User: The target is a nucleoside deaminase from Alphaproteobacteria.

Target sequence: MSTHDAELLRRTFAVARDAARAGNLPFGAVLADRAGTVLLEAGNISGQTGDWTDHAELCLVRKAFQELGAERLAGTTLYSSAEPCAMCAGAIAWAGIRRLVYAMGGEGLYDIVGRGEDVPGLYLPCRAVLATANRPVAVTGPMLEDEAAALYRGLARWGM

Starting minibinder: SIPAILRTLRKIAYFQRKIRRLARELAAAEAEPPSGDNEKRQIKIQLQMIQANHAIKILRHELARAIKRVLENGD

Folding the sequences together gives this model.
Amino acid sequence: MSTHDAELLRRTFAVARDAARAGNLPFGAVLADRAGTVLLEAGNISGQTGDWTDHAELCLVRKAFQELGAERLAGTTLYSSAEPCAMCAGAIAWAGIRRLVYAMGGEGLYDIVGRGEDVPGLYLPCRAVLATANRPVAVTGPMLEDEAAALYRGLARWGM
Amino acid sequence: SIPAILRTLRKIAYFQRKIRRLARELAAAEAEPPSGDNEKRQIKIQLQMIQANHAIKILRHELARAIKRVLENGD
Repeated sequence: MSTHDAELLRRTFAVARDAARAGNLPFGAVLADRAGTVLLEAGNISGQTGDWTDHAELCLVRKAFQELGAERLAGTTLYSSAEPCAMCAGAIAWAGIRRLVYAMGGEGLYDIVGRGEDVPGLYLPCRAVLATANRPVAVTGPMLEDEAAALYRGLARWGM
Repeated sequence: SIPAILRTLRKIAYFQRKIRRLARELAAAEAEPPSGDNEKRQIKIQLQMIQANHAIKILRHELARAIKRVLENGD
């Protein structure tokens, strides 16, 4: 755990709340350098775009390529309010980001929301995806799960 | 196409019914005495409602695109 991890995860919770207020799923992601300086943020925008794939982490990776370029990404950490799904884990690996930190674990989340077929889902753990990457990605998480779970209280009735 | 519009409307109706059921379940859970298990159950229901509302938002985009195609292409 770096000295910045908890603070930066709490910033992803703020990004997640902003995404929810804008009509999206309550997920947020933050990209930071080794010093803990925030370089970029992204929230889920799938409610705005109508695109199931517009996850916070994927949007952040795409923005990072456009704004920072690939060479800067090796020195960065991606922080996420929840465990990235397999799609987003793949994007993280392809980006060359070497460190991932997440708050709410995927297993806990799937136990809560269920695995029904009425919405798209992809349940392979991010560590399983990242273990196949040709460059290692260090993974920290879950952590601050009670704080992450608090994010969801009251949101179901609030502007949904 | 008209069939695509109708399929999308049926999917929206499905999620609207799901949300009404979940709202009744949440109210029932809120009426029970507090406990750790009950708190987890309430969060579970709330996340399921969030997911269902989100599905409706995506389906509204699908509906708008399907209507646009009919108006532009007769399809």

Model: All structures and binding outcomes discussed here come from computation, not from measurement.

User: What happens if the binder's Lys44 goes to Ser?

Model: The predicted effect is neutral. Lys44, on the binder's second helix, rests against the target's Ile112. Serine keeps that contact and adds a hydrogen bond to the Ile112 backbone, with no evident benefit. The parent sequence stays as it is.

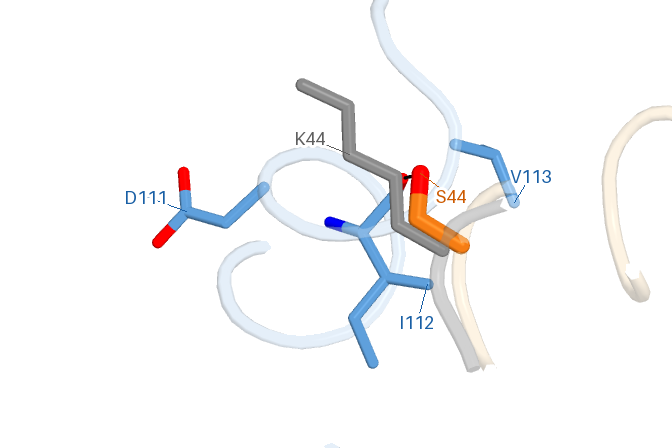
Lys44 to Ser beside target Asp111, Ile112 and Val113, with the old side chain gray, the new one orange and target residues blue. Each close-up shows one of several predicted models, with close polar atoms joined by dashes; some don't hold up in repeat predictions, and the text doesn't count them.

User: And Ala55 to Val?

Model: This substitution is predicted to boost binding, and the candidate becomes the parent sequence. On the second helix, alanine lies against the target's Trp52, whereas valine grazes Trp52, Asp118 and Val119. Binder Ile43 and Gln51 gain contacts with target Ala149 and Val113, while binder Tyr14 loses target Asp118 and binder Phe15 loses target Val119. A slightly larger nonpolar group may seat the helix better, though such light contacts leave the cause uncertain.

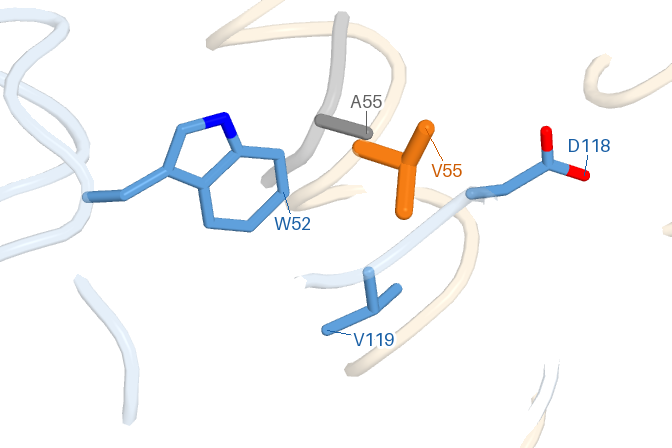
Ala55 to Val, with target Trp52, Asp118 and Val119.

User: How does Gln51 to Lys fare?

Model: It underperforms in silico by a wide margin and is dropped. Gln51, in the middle of the second helix, sits against the target's Val113 and Val119. With lysine, no reliable bound arrangement emerges, so there are no new contacts to compare. A charge may be costly between those nonpolar side chains.

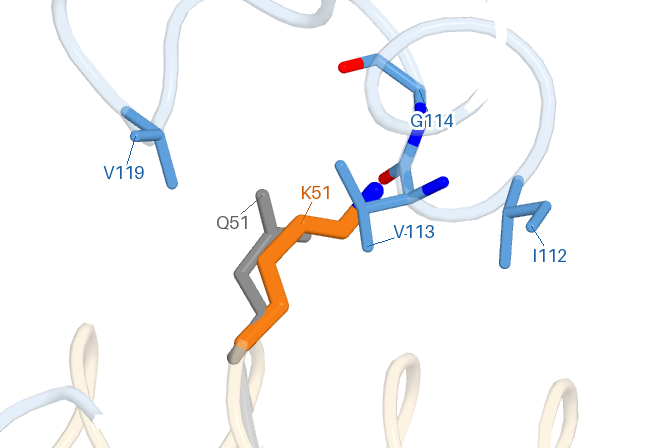
Gln51 to Lys, laid onto the parent's pose, near target Ile112, Val113, Gly114 and Val119.

User: What about Phe15 to Tyr?

Model: Predicted binding is about the same, so phenylalanine stays. Both rings reach from the first helix to the target's Asp118, and tyrosine's hydroxyl adds a hydrogen bond to it. Binder Met49, meanwhile, loses touch with target Met160.

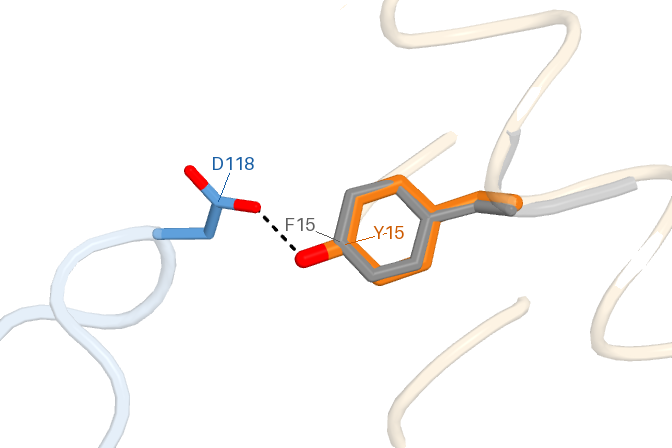
Phe15 to Tyr beside target Asp118.

User: What does Val55 to Met do?

Model: The predicted effect is negative, and valine is retained. Methionine presses more fully on the target's Trp52, Asp118 and Val119, but binder His54 gives up target Trp52 and contacts Asn24 instead. The longer side chain may crowd its neighbor, suggesting room for more than alanine but less than methionine.

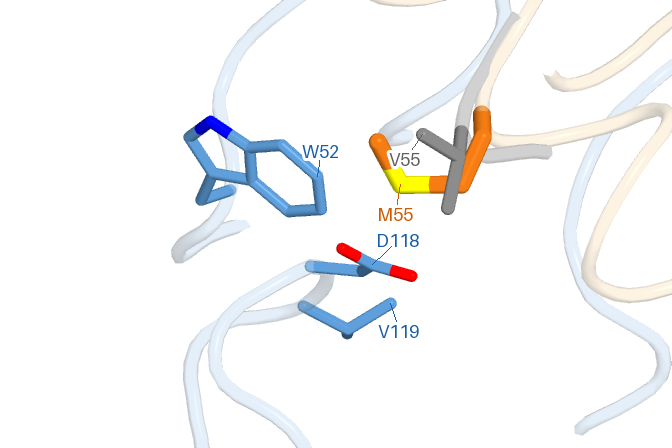
Val55 to Met among target Trp52, Asp118 and Val119.

User: And Phe15 to Trp?

Model: The candidate ties with the parent sequence in silico and is not adopted. The larger ring still rests on the target's Asp118. Binder His61 gains a hydrogen bond to the backbone of target Gln48, and binder Met49 loses target Met160. All three aromatic residues seem to serve equally here.

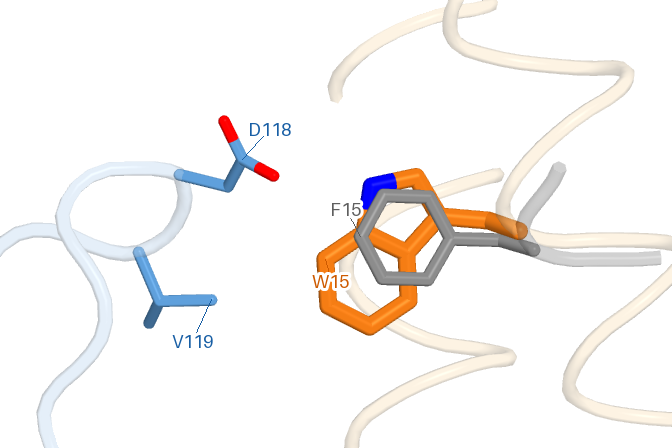
Phe15 to Trp, with target Asp118 and Val119.

User: How about Glu39 to Gln?

Model: The predicted effect is negligible, so glutamate remains. Removing this charge early in the second helix breaks a salt bridge to the target's Arg153, and glutamine finds no lasting partner. Binder Lys57 picks up target Gly47. The bridge appears dispensable, perhaps because water competes for charges at the interface's edge.

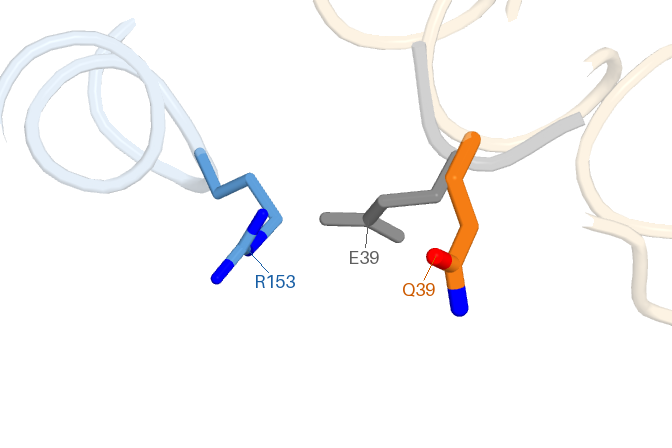
Glu39 to Gln near target Arg153.

User: What comes of Leu47 to Trp?

Model: It outperforms the parent sequence in silico and replaces it. Leucine, on the second helix, contacts the target's Leu109, Ile112 and Tyr152. Tryptophan leaves Leu109, keeps the others, reaches Pro26, Val113, Ala156 and Met160, and hydrogen-bonds to the Tyr152 backbone. Its broad ring probably fills this nonpolar pocket better, with the ring NH satisfying a carbonyl.

Elsewhere, binder Lys18 gains a salt bridge to target Asp118, binder Ile50 meets target Met160, and binder Ile43 shifts from target Ala149 to Arg153. The salt bridges from binder Glu30 and Glu39 to target Arg157 and Arg153 are lost.

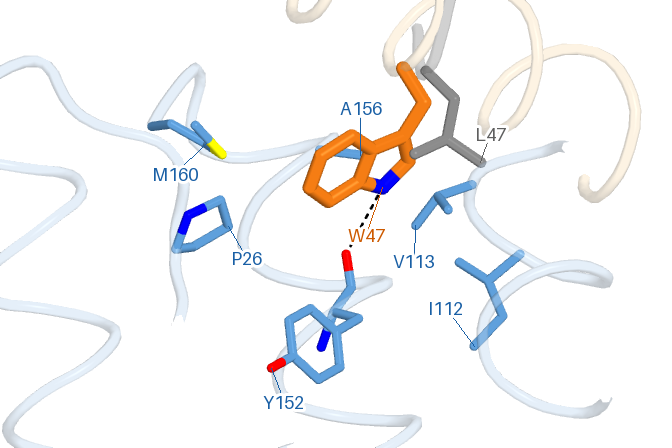
Leu47 to Trp, with the old binder laid onto the new pose, among target Pro26, Ile112, Val113, Tyr152, Ala156 and Met160.

User: And Trp47 to Met?

Model: That is predicted to diminish binding sharply, so tryptophan stays. Methionine holds the target's Pro26, Ile112, Val113 and Tyr152, but loses Ala156, Met160 and the hydrogen bond. Binder Gln51 and Lys57 also lose their bonds to the backbone of target Val113 and Gly23. Gains elsewhere, including the return of the salt bridge from binder Glu39, do not compensate. A flexible nonpolar chain seems a poor stand-in for the ring.

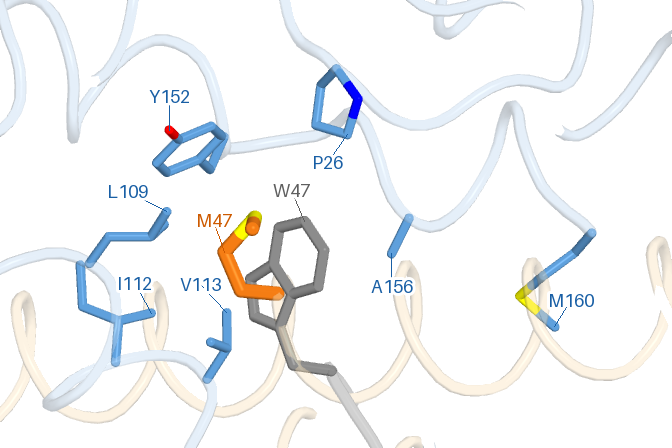
Trp47 to Met, with target Pro26, Ile112, Val113, Tyr152, Ala156 and Met160.

User: What is the effect of Ile58 to Thr?

Model: The candidate underperforms in silico and is set aside. Farther along the second helix, isoleucine covers the target's Ser46, Gly50 and Trp52, while threonine reaches only Gly50 and Trp52. Being smaller and more polar, it probably buries this patch less well.

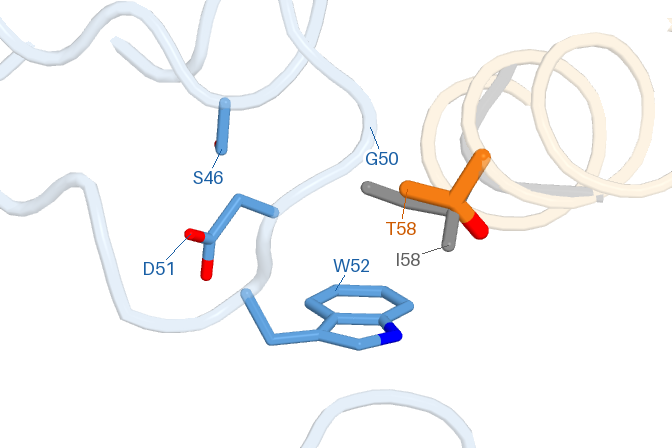
Ile58 to Thr beside target Ser46, Gly50 and Trp52.

User: Does Gln48 to Arg matter?

Model: Predicted binding hardly moves, and the parent sequence stands. Neither side chain makes a persistent contact from this second-helix position, so the added charge presumably sits in solvent.

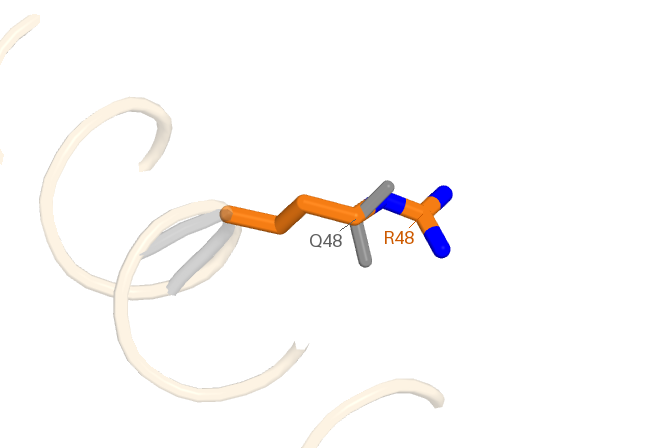
Gln48 to Arg, with no target residue close enough to draw.

User: And Lys44 to Glu?

Model: The predicted effect is neutral, and lysine is kept. In the current parent sequence it only brushes the target's Ile112, and glutamate has no stable contact. Binder Gln46 gains target Arg157. Tolerance of a charge reversal suggests that position 44 contributes little.

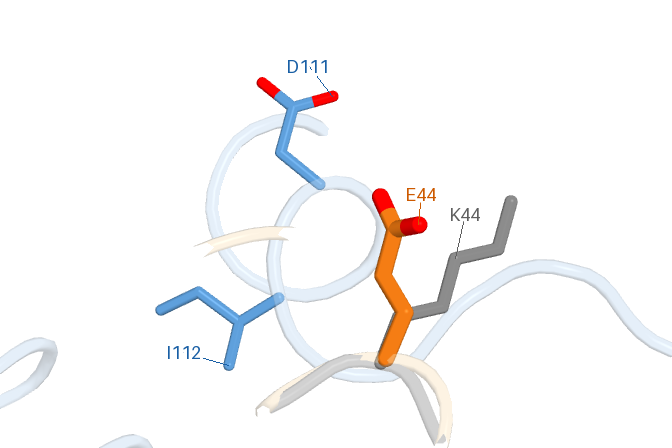
Lys44 to Glu near target Asp111 and Ile112.

User: How does Gln51 to Tyr compare?

Model: It performs on a par with the parent sequence in silico and is not carried forward. Like glutamine, tyrosine hydrogen-bonds to the backbone of the target's Val113 and contacts Val119. It also lies against Val113 and Gly116, while binder Trp47 loses target Ile112. Since a bulky ring fits, lysine's trouble is more plausibly charge than size.

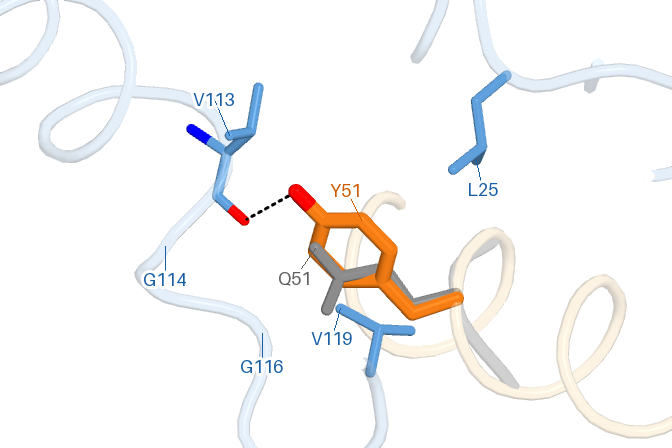
Gln51 to Tyr, with target Val113, Gly116 and Val119.

User: What about Gln46 to Ser?

Model: No real change in binding is predicted, so glutamine stays. Both residues touch the target's Ala156 from the second helix, suggesting that this contact needs no long side chain.

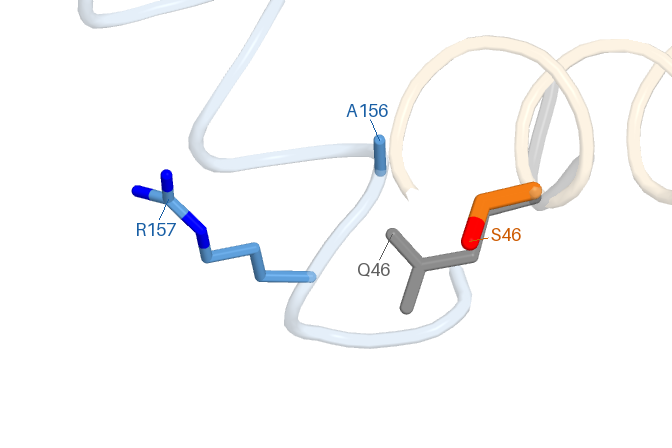
Gln46 to Ser beside target Ala156 and Arg157.

User: And Ile43 to Val?

Model: The candidate comes out level in silico, leaving the parent sequence unchanged. Isoleucine, a helical turn before Trp47, leans on the target's Arg153, while the shorter valine just skims Arg153 and Ile112. Close packing here seems to count for little.

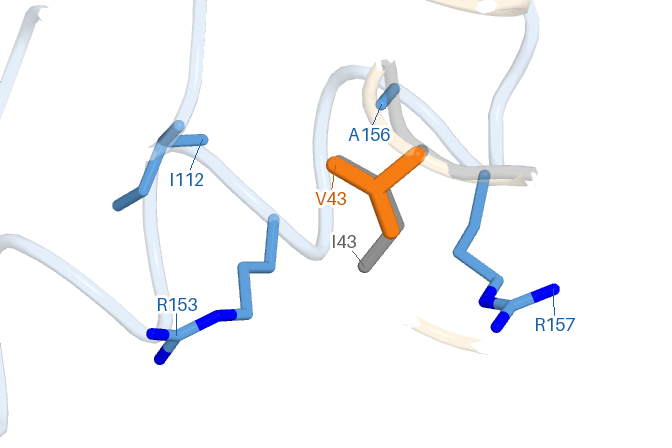
Ile43 to Val, with target Ile112, Arg153, Ala156 and Arg157.

User: What happens with Trp47 to Phe?

Model: The predicted effect is strongly negative, and tryptophan is retained. Phenylalanine keeps the target's Pro26, Ile112, Val113 and Tyr152 and adds Phe27 and Leu109, but gives up Ala156 and Met160 and cannot bond to the Tyr152 backbone. Binder Ile50, Gln51 and Val55 lose interactions too, while binder Glu39, Ile43 and Lys44 gain some. An aromatic ring alone appears insufficient. Leucine, methionine and phenylalanine all lack both tryptophan's reach and its hydrogen bond, so those contributions cannot be separated.

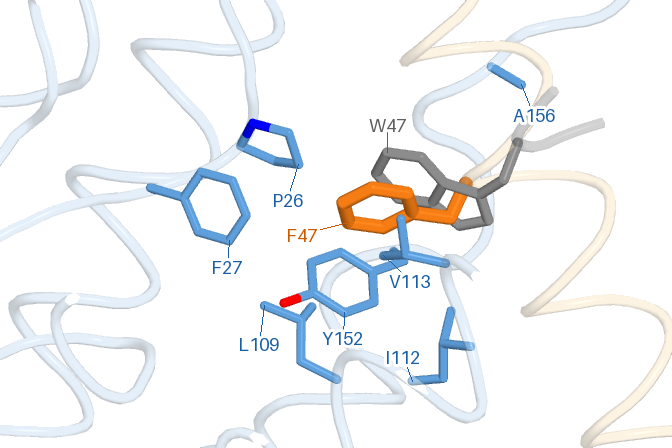
Trp47 to Phe among target Pro26, Phe27, Leu109, Ile112, Val113 and Tyr152.

User: How about Lys44 to Gln?

Model: Predicted binding is essentially unchanged, and lysine remains. Glutamine lightly touches the target's Asp111 as well as the Ile112 that lysine brushes, which fits this position's indifference to serine and glutamate.

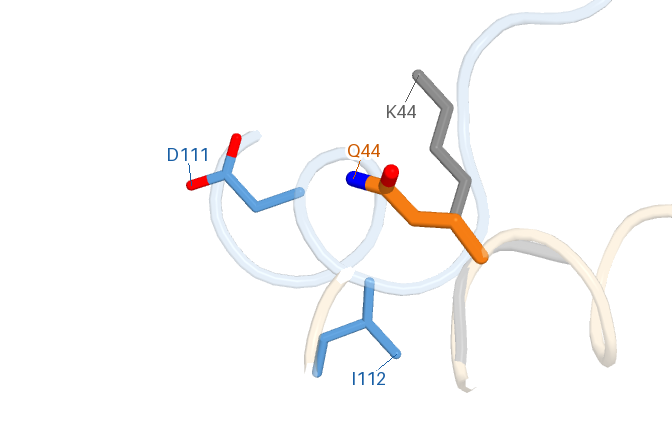
Lys44 to Gln near target Asp111 and Ile112.

User: And Gly36 to Glu?

Model: The predicted effect is neutral, so the substitution is not kept. At the start of the second helix, neither residue engages the target consistently.

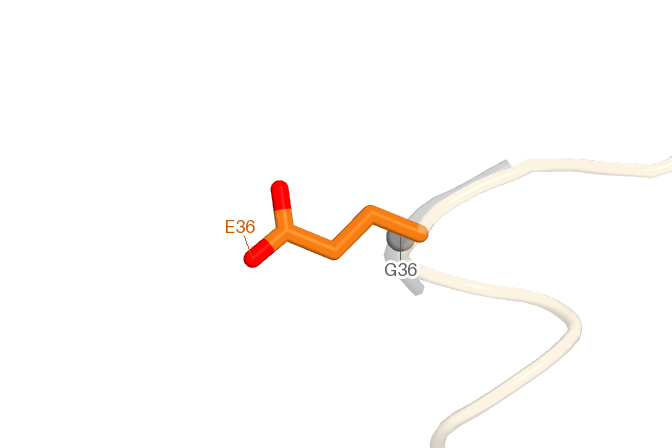
Gly36 to Glu, with no target residue near enough to show.

User: Which design is best overall, and what does this target want from a binder?

Model: The best carries Ala55 to Val and Leu47 to Trp. It far outperforms the starting design in silico, and its interface is predicted with confidence.

Final sequence: SIPAILRTLRKIAYFQRKIRRLARELAAAEAEPPSGDNEKRQIKIQWQMIQANHVIKILRHELARAIKRVLENGD

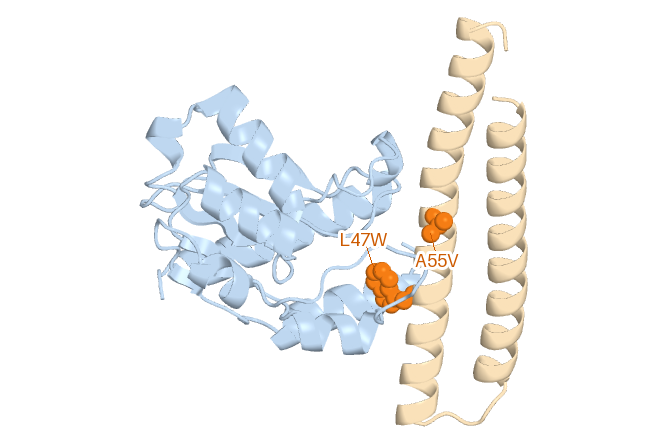
The final complex, with the target pale blue, the binder pale orange and the side chains that differ from the start as orange spheres.

The predictions favor an interface carried mainly by the binder's second helix. Position 47 wants tryptophan, spanning the target's pocket of Pro26, Ile112, Val113, Tyr152, Ala156 and Met160 and bonding to the Tyr152 backbone. Position 51 suits an uncharged hydrogen bonder, glutamine or tyrosine, at the backbone of target Val113. Around target Trp52, compact valine is preferred at 55 and nonpolar isoleucine at 58.

Binder Lys18, Ile50, His54, Lys57 and His61 also contact the target in the model, but their preferences are untested. Position 15 accepts any of the aromatic residues tried, and the substitutions at 36, 39, 43, 44, 46 and 48 make little difference.

The predictions argue against smaller nonpolar residues at 47, lysine at 51, methionine at 55 and threonine at 58. They also give no reason to chase extra hydrogen bonds or salt bridges at the rim, where gaining or losing one leaves predicted binding much the same.